# Editing a nanobody against an acyl carrier protein

Our target was an acyl carrier protein from Eubacteriales.

Target sequence: MDERKLLEIIAEFTNYDADQLEPDMHFVDDLGIDSLDLAQIILSAESEFDVELEEEVADGIETVGDAIELLKAKLEEQE

Starting nanobody, numbered sequentially along the chain: QVQLVESGGGLVQPGGSLRLSCAASGSGLRIRFFGWYRQAPGEQRESVASMLSPAYIMYADSVKGRFTISRDNAKNTVALQMNSLKPEDTAVYYCHALTLARGEIQHYWGQGTQVTVSS

Every structure and binding change here was computed by a model, and none was measured.

## Step 1. Tyr56 to Asn, Leu100 to Phe

We began with two binder loops. Tyr56, in CDR2, lay against the target's Ser35, Leu38 and Ala58, and Leu100, in CDR3, against its Leu43 and Glu46. If these became Asn and Phe, the prediction ran, binding would fall sharply.

The model could not place this variant reliably. Losing a ring or crowding CDR3 could each have been responsible, and we kept the starting design as the incumbent, our best so far.

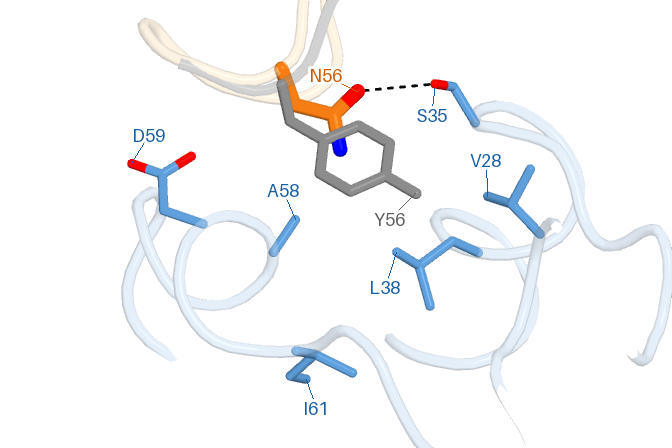
Tyr56 to Asn near target Ser35, Leu38 and Ala58, with the old side chain gray, the new one orange and target residues blue. Here and below, any dashes link polar atoms that lie close in one sampled model; the text counts only contacts that most of the models share.

## Step 2. Leu98 to Met, Leu100 to Arg

Both of these CDR3 leucines touched the target's Leu43; Leu98 also met its Leu36, and Leu100 its Glu46. Our model estimated that the edits greatly diminished binding.

Met98 lay on target Leu36, Ala39 and Gln40, while Arg100 formed a salt bridge with target Glu46. Both had left Leu43, and the binder's Phe33 shifted toward it. The new charge pair apparently could not repay the disturbed hydrophobic packing.

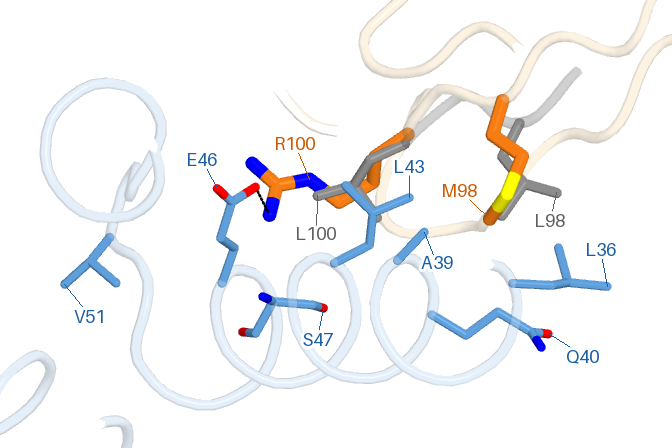
Leu98 to Met and Leu100 to Arg, with target Leu36, Leu43 and Glu46.

## Step 3. Leu98 to Phe, Gly103 to Leu, His107 to Thr

Along CDR3, Leu98 covered target Leu36 and Leu43, Gly103's backbone hydrogen-bonded to target Ser47, and His107 grazed target Gln40. The model's output for the three edits was severely impaired binding.

No dependable pose emerged. Extra bulk at 98 or 103 may have distorted the loop, but we could not separate the edits.

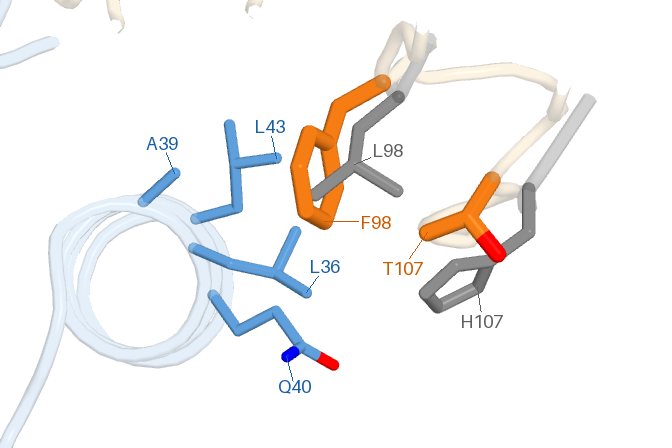
Leu98 to Phe and His107 to Thr, with target Leu36, Gln40 and Leu43.

## Step 4. Pro54 to Lys, Tyr56 to Trp

Back in CDR2, Pro54 only brushed target Glu55, while Tyr56 sat on target Ser35, Leu38 and Ala58. For this binder, the pair was predicted to help binding, and it became the incumbent.

Trp56 kept those contacts, added target Val28 and Asp34, and hydrogen-bonded to the backbone of target Ala58 and Ile61. Lys54's backbone bonded to target Asp59. The larger ring plausibly filled the site better, though this step alone could not apportion credit.

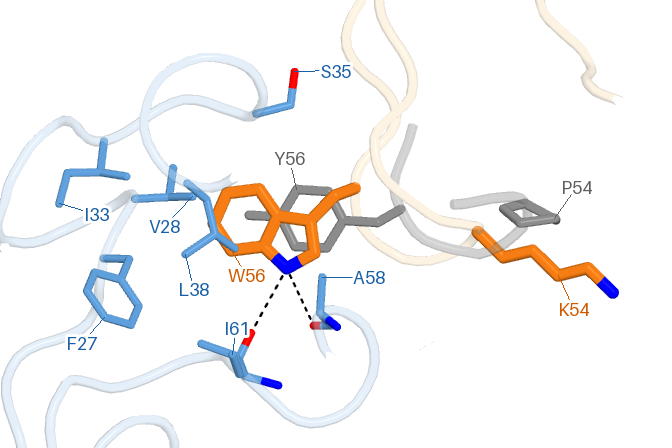
Tyr56 to Trp and Pro54 to Lys, with target Val28, Leu38, Ala58 and Ile61.

## Step 5. Gly28 to Thr, Phe34 to Trp, Ala55 to Lys

In CDR1, Gly28 and Phe34 had no lasting contact with the target. Ala55, in CDR2, touched target Asp59 and bonded to it through the backbone. With all three edits applied, binding was expected to go up, and we carried them forward.

Thr28 and Trp34 still made no regular contact, and Lys55 did what alanine had done, so the contacts left the gain unexplained. Positive charge near an acidic target, or steadier loops, might have contributed.

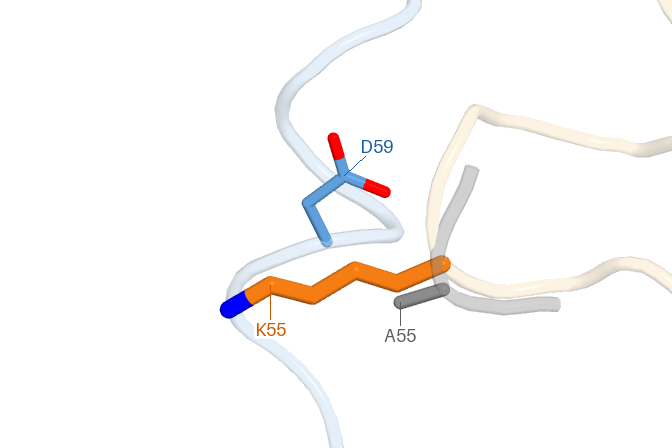
Ala55 to Lys beside target Asp59.

## Step 6. Trp56 to Tyr

The incumbent's Trp56 spanned target Val28, Asp34, Ser35, Leu38 and Ala58. Our model estimated that returning to tyrosine diminished binding.

Tyr56 held target Leu38, Ala58 and the backbone bond to Ile61, but lost the other contacts. This single edit suggested that tryptophan's breadth mattered, so it stayed.

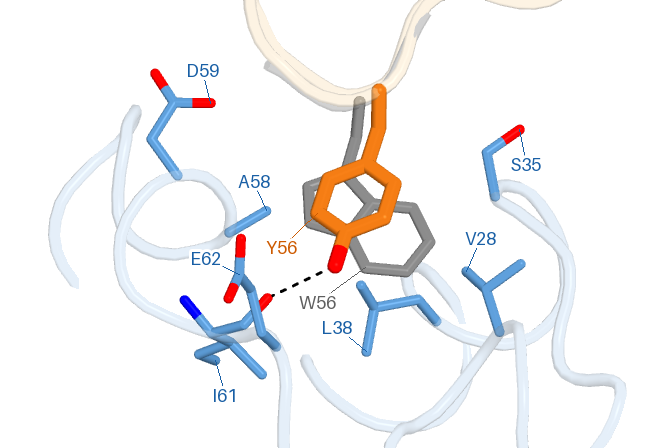
Trp56 to Tyr, with target Val28, Leu38, Ala58 and Ile61.

## Step 7. Ile105 to Tyr

Ile105, in CDR3, rested on the target's Gln40 and Leu43. For this edit, the model reported strongly impaired binding.

Tyr105 kept both contacts and even hydrogen-bonded to Gln40. However, the binder's Leu98 lost target Leu36, and its Arg30 lost a bond to the backbone of target Leu53. The ring probably unsettled its neighbors by more than its new bond was worth.

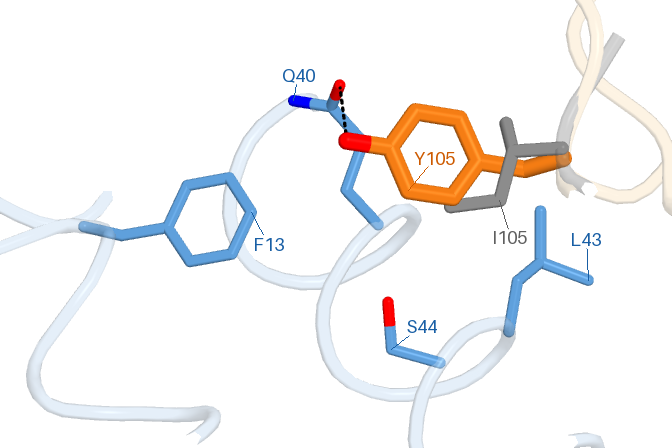
Ile105 to Tyr, with target Gln40 and Leu43.

## Step 8. Leu98 to Pro

The binder's Leu98 bridged Leu36 and Leu43, two turns apart on a target helix. For this binder, proline was predicted to hinder binding badly.

Pro98 reached only Leu36, and the binder's Phe33 slid from target Ser35 and Leu36 toward Ile42 and Leu43. Proline was probably too short to bridge the patch, and may also have strained the backbone.

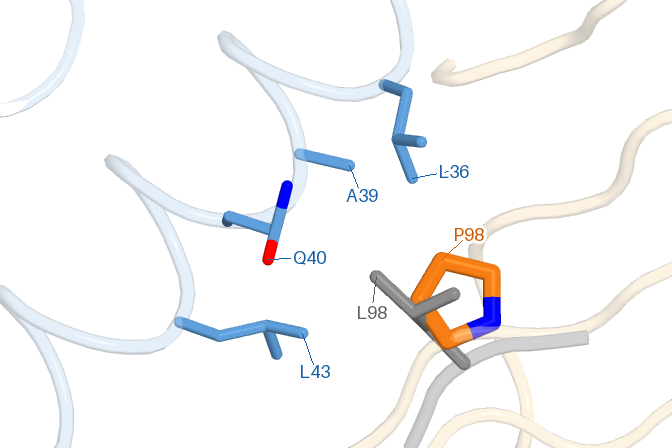
Leu98 to Pro, with target Leu36 and Leu43.

## Step 9. Arg30 to Leu, Phe33 to Tyr, Trp56 to Gln

In CDR1, Arg30 paired with target Glu52 and bonded to the backbone of target Leu53, while Phe33 covered target Ser35, Leu36 and Ala39. Trp56 filled the site around target Leu38. If all three were changed, the model said, binding would go down.

Tyr33 preserved its contacts, but Leu30 disengaged. Gln56 kept both backbone hydrogen bonds yet lay against only target Ala58. The lost salt bridge and the lost packing were both plausible costs.

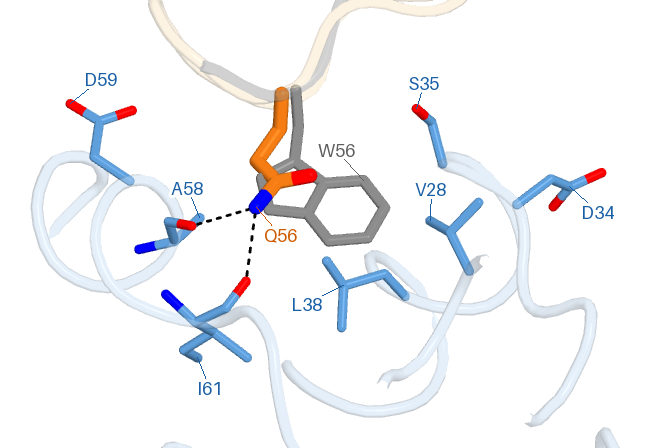
Trp56 to Gln, with target Val28, Leu38, Ala58 and Ile61.

## Step 10. Phe33 to Arg, Trp56 to Lys

These two binder rings covered neighboring surfaces, Phe33 over target Leu36 and Ala39, and Trp56 over target Val28 and Leu38. Our model estimated that the edits cut binding drastically.

It found no convincing arrangement for the complex. Acidic as the target was, these particular patches were largely nonpolar and presumably made poor homes for charges.

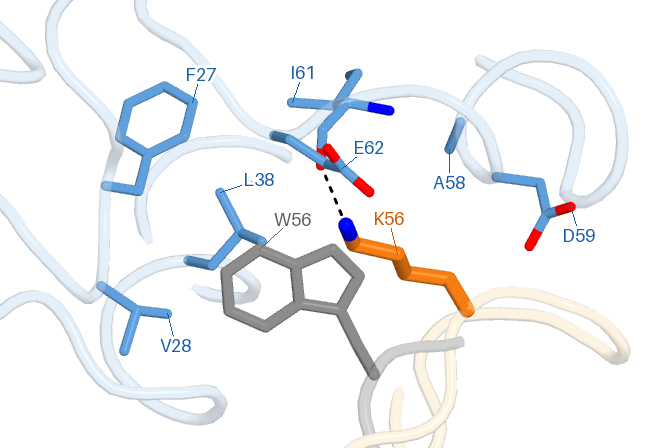
Trp56 to Lys, with target Val28, Leu38 and Ala58.

## Step 11. Trp56 to His, Met58 to His, Leu100 to Val

Near Trp56 and its broad contact, the binder's Met58 lay on target Asp34 and Ser35; Leu100 touched target Leu43. The modelled result was much weaker binding.

His56 kept the backbone bonds and target Leu38, and touched Asp59, but gave up its other packing. His58 scarcely reached Ser35, while Val100 still met Leu43. Thinner CDR2 packing was a likely cause, though no edit was isolated.

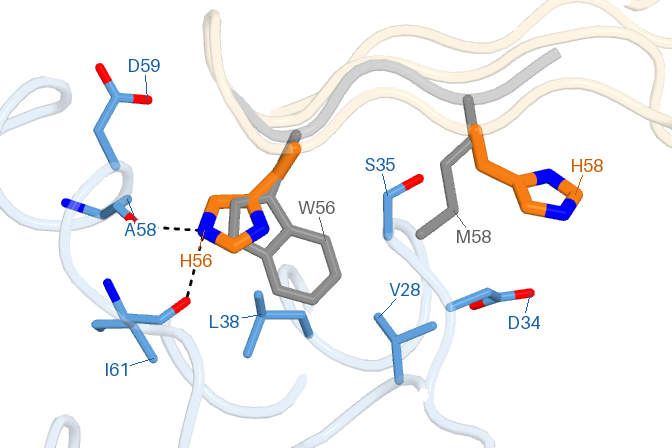
Trp56 to His and Met58 to His, with target Asp34, Ser35 and Leu38.

## Step 12. Ser53 to Lys, Leu98 to Thr

Ser53, in CDR2, hydrogen-bonded to target Asp59, and Leu98 lay across target Leu36 and Leu43. For this binder, the two edits were expected to hinder binding severely.

The model gave no trustworthy pose. Lysine may have been too long for serine's place, or threonine too small and polar for leucine's.

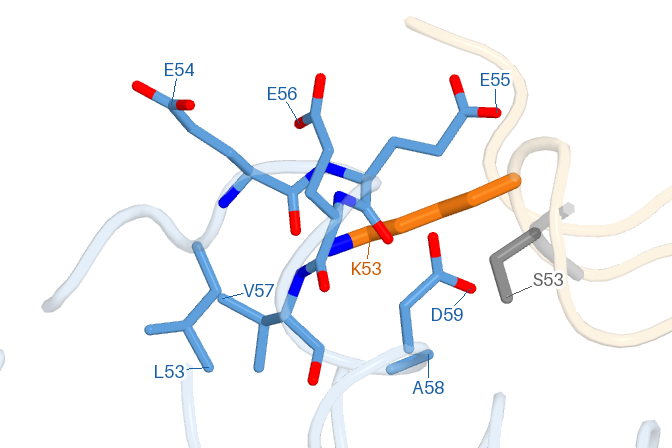
Ser53 to Lys, laid onto the earlier design's pose, with target Glu55 and Asp59.

## Step 13. Leu98 to Asn

This edit replaced only Leu98, the binder's bridge between target Leu36 and Leu43, with a polar residue of similar size. With it applied, binding was predicted to drop steeply.

Asn98 merely skimmed those leucines, and the binder's Arg71, in the framework, lost its salt bridge to target Glu55. Every replacement at 98 so far had accompanied a large predicted loss, suggesting that the site needed both leucine's shape and its hydrophobicity.

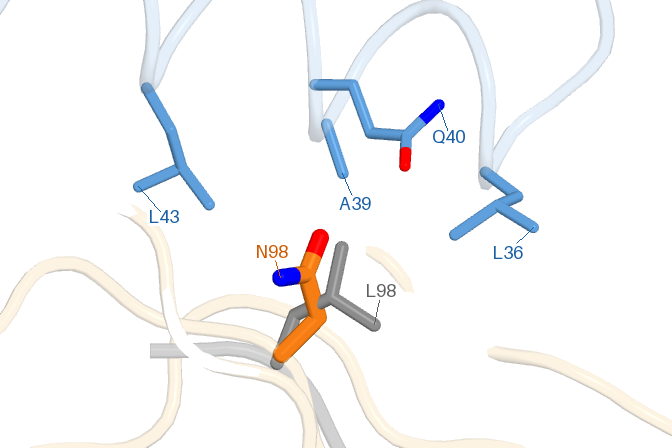
Leu98 to Asn, with target Leu36, Ala39, Gln40 and Leu43.

## Step 14. Ile105 to Ala

We returned to the binder's Ile105, on target Gln40 and Leu43. Our model estimated that alanine diminished binding, though less than tyrosine had.

Ala105 touched only Leu43, and the binder's His96 and Leu98 both lost target Leu36. With larger and smaller residues each disturbing Leu98, isoleucine seemed to help hold CDR3 in position.

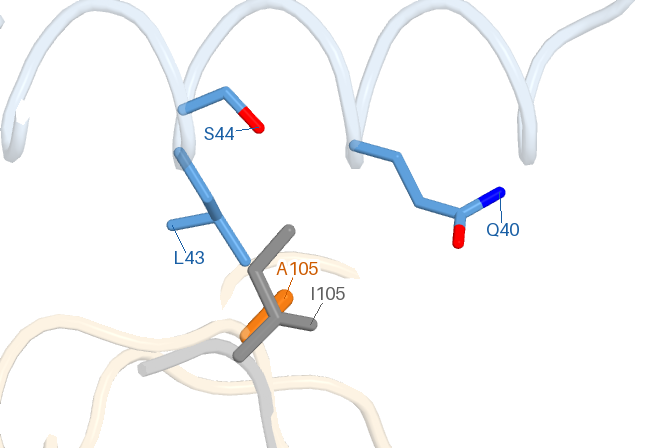
Ile105 to Ala, with target Gln40 and Leu43.

## Step 15. Met58 to Asp

Met58, in CDR2, rested against the target's Asp34 and Ser35. The model's output was improved binding, and this variant became the incumbent.

Asp58 hydrogen-bonded to both the side chain and the backbone of Ser35. That serine begins a helix, where free backbone NH groups welcome a carboxylate. These bonds apparently outweighed repulsion from the nearby target Asp34.

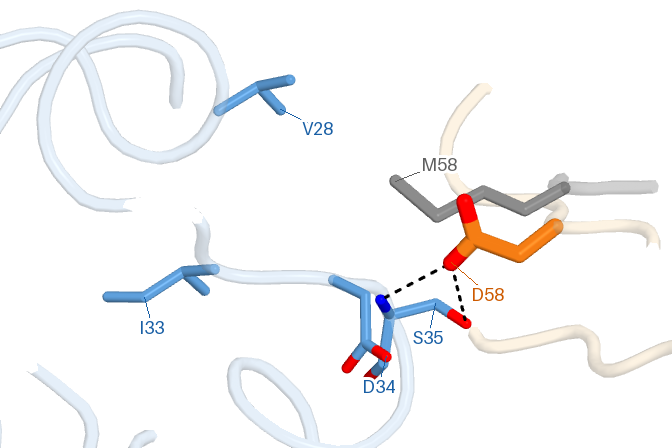
Met58 to Asp, with target Asp34 and Ser35.

## Step 16. Lys54 to Pro, Trp56 to Tyr

In the new incumbent, Lys54 only grazed target Asp59, while Trp56 still stretched from target Val28 to Ala58. For this binder, restoring both original residues was predicted to hinder binding.

Pro54 touched target Glu56, and Tyr56 again lost target Val28, Asp34 and Ser35. The binder's Arg30 gained salt bridges to target Glu46 and Glu52, which apparently did not compensate.

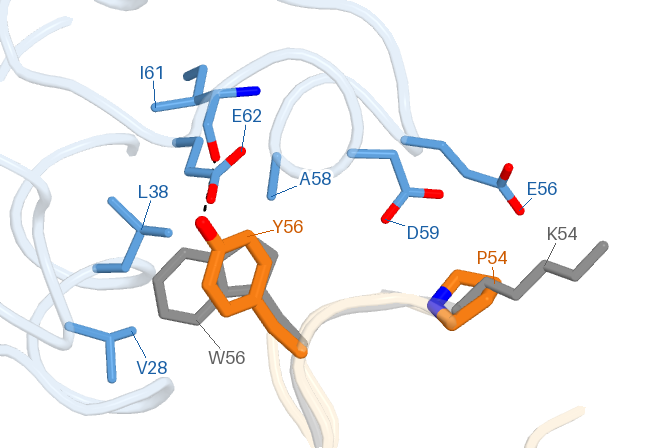
Trp56 to Tyr and Lys54 to Pro, with target Val28, Leu38, Glu56 and Ala58.

## Step 17. Trp56 to Tyr

Here we kept Lys54 and changed only Trp56, with its five target neighbors. If tyrosine took its place, the model predicted, binding would go down.

Tyr56 packed against just target Leu38 and Ala58, and the binder's Ser50 lost its bond to target Ser35. The preference for the larger ring thus held with either Met or Asp at 58.

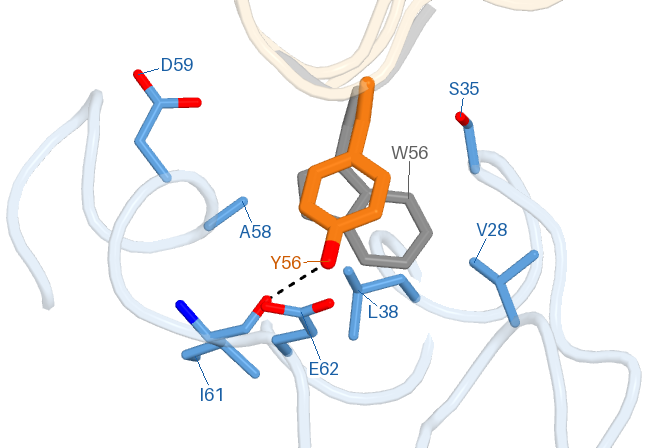
Trp56 to Tyr, with target Val28, Ser35, Leu38 and Ala58.

## What this target wants

The best design came from step 15, with a confidently modelled interface and far better predicted binding than the start. It carried Gly28 to Thr, Phe34 to Trp, Pro54 to Lys, Ala55 to Lys, Tyr56 to Trp and Met58 to Asp.

Final sequence: QVQLVESGGGLVQPGGSLRLSCAASGSTLRIRFWGWYRQAPGEQRESVASMLSKKWIDYADSVKGRFTISRDNAKNTVALQMNSLKPEDTAVYYCHALTLARGEIQHYWGQGTQVTVSS

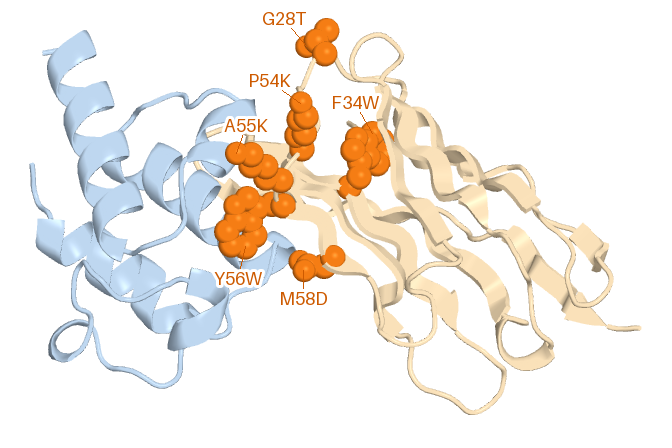
The final complex, with the target pale blue, the binder pale orange and side chains that differ from the start as orange spheres.

The predictions favored hydrophobic cover along the target helix from Leu36 to Leu43, supplied by the binder's Phe33, Leu52, Leu98, Leu100 and Ile105. Single edits made the clearest case for leucine at 98 and a medium, branched side chain at 105. In CDR2, they favored tryptophan at 56, spanning target Val28, Leu38 and Ala58, and aspartate at 58, accepting hydrogen bonds from target Ser35.

Around that core, the modelled binder met target acids with polar residues: Arg32 at Glu46, Arg71 and Asn73 at Glu55, and Ser53 and Lys55 at Asp59. None was tested alone, so their individual worth remained uncertain.

The predictions argued against shrinking the ring at 56, making 98 polar or short, and resizing 105. Above all, they disfavored giving up well-fitted hydrophobic packing on this target's nonpolar patches, even when a salt bridge or hydrogen bond came in exchange.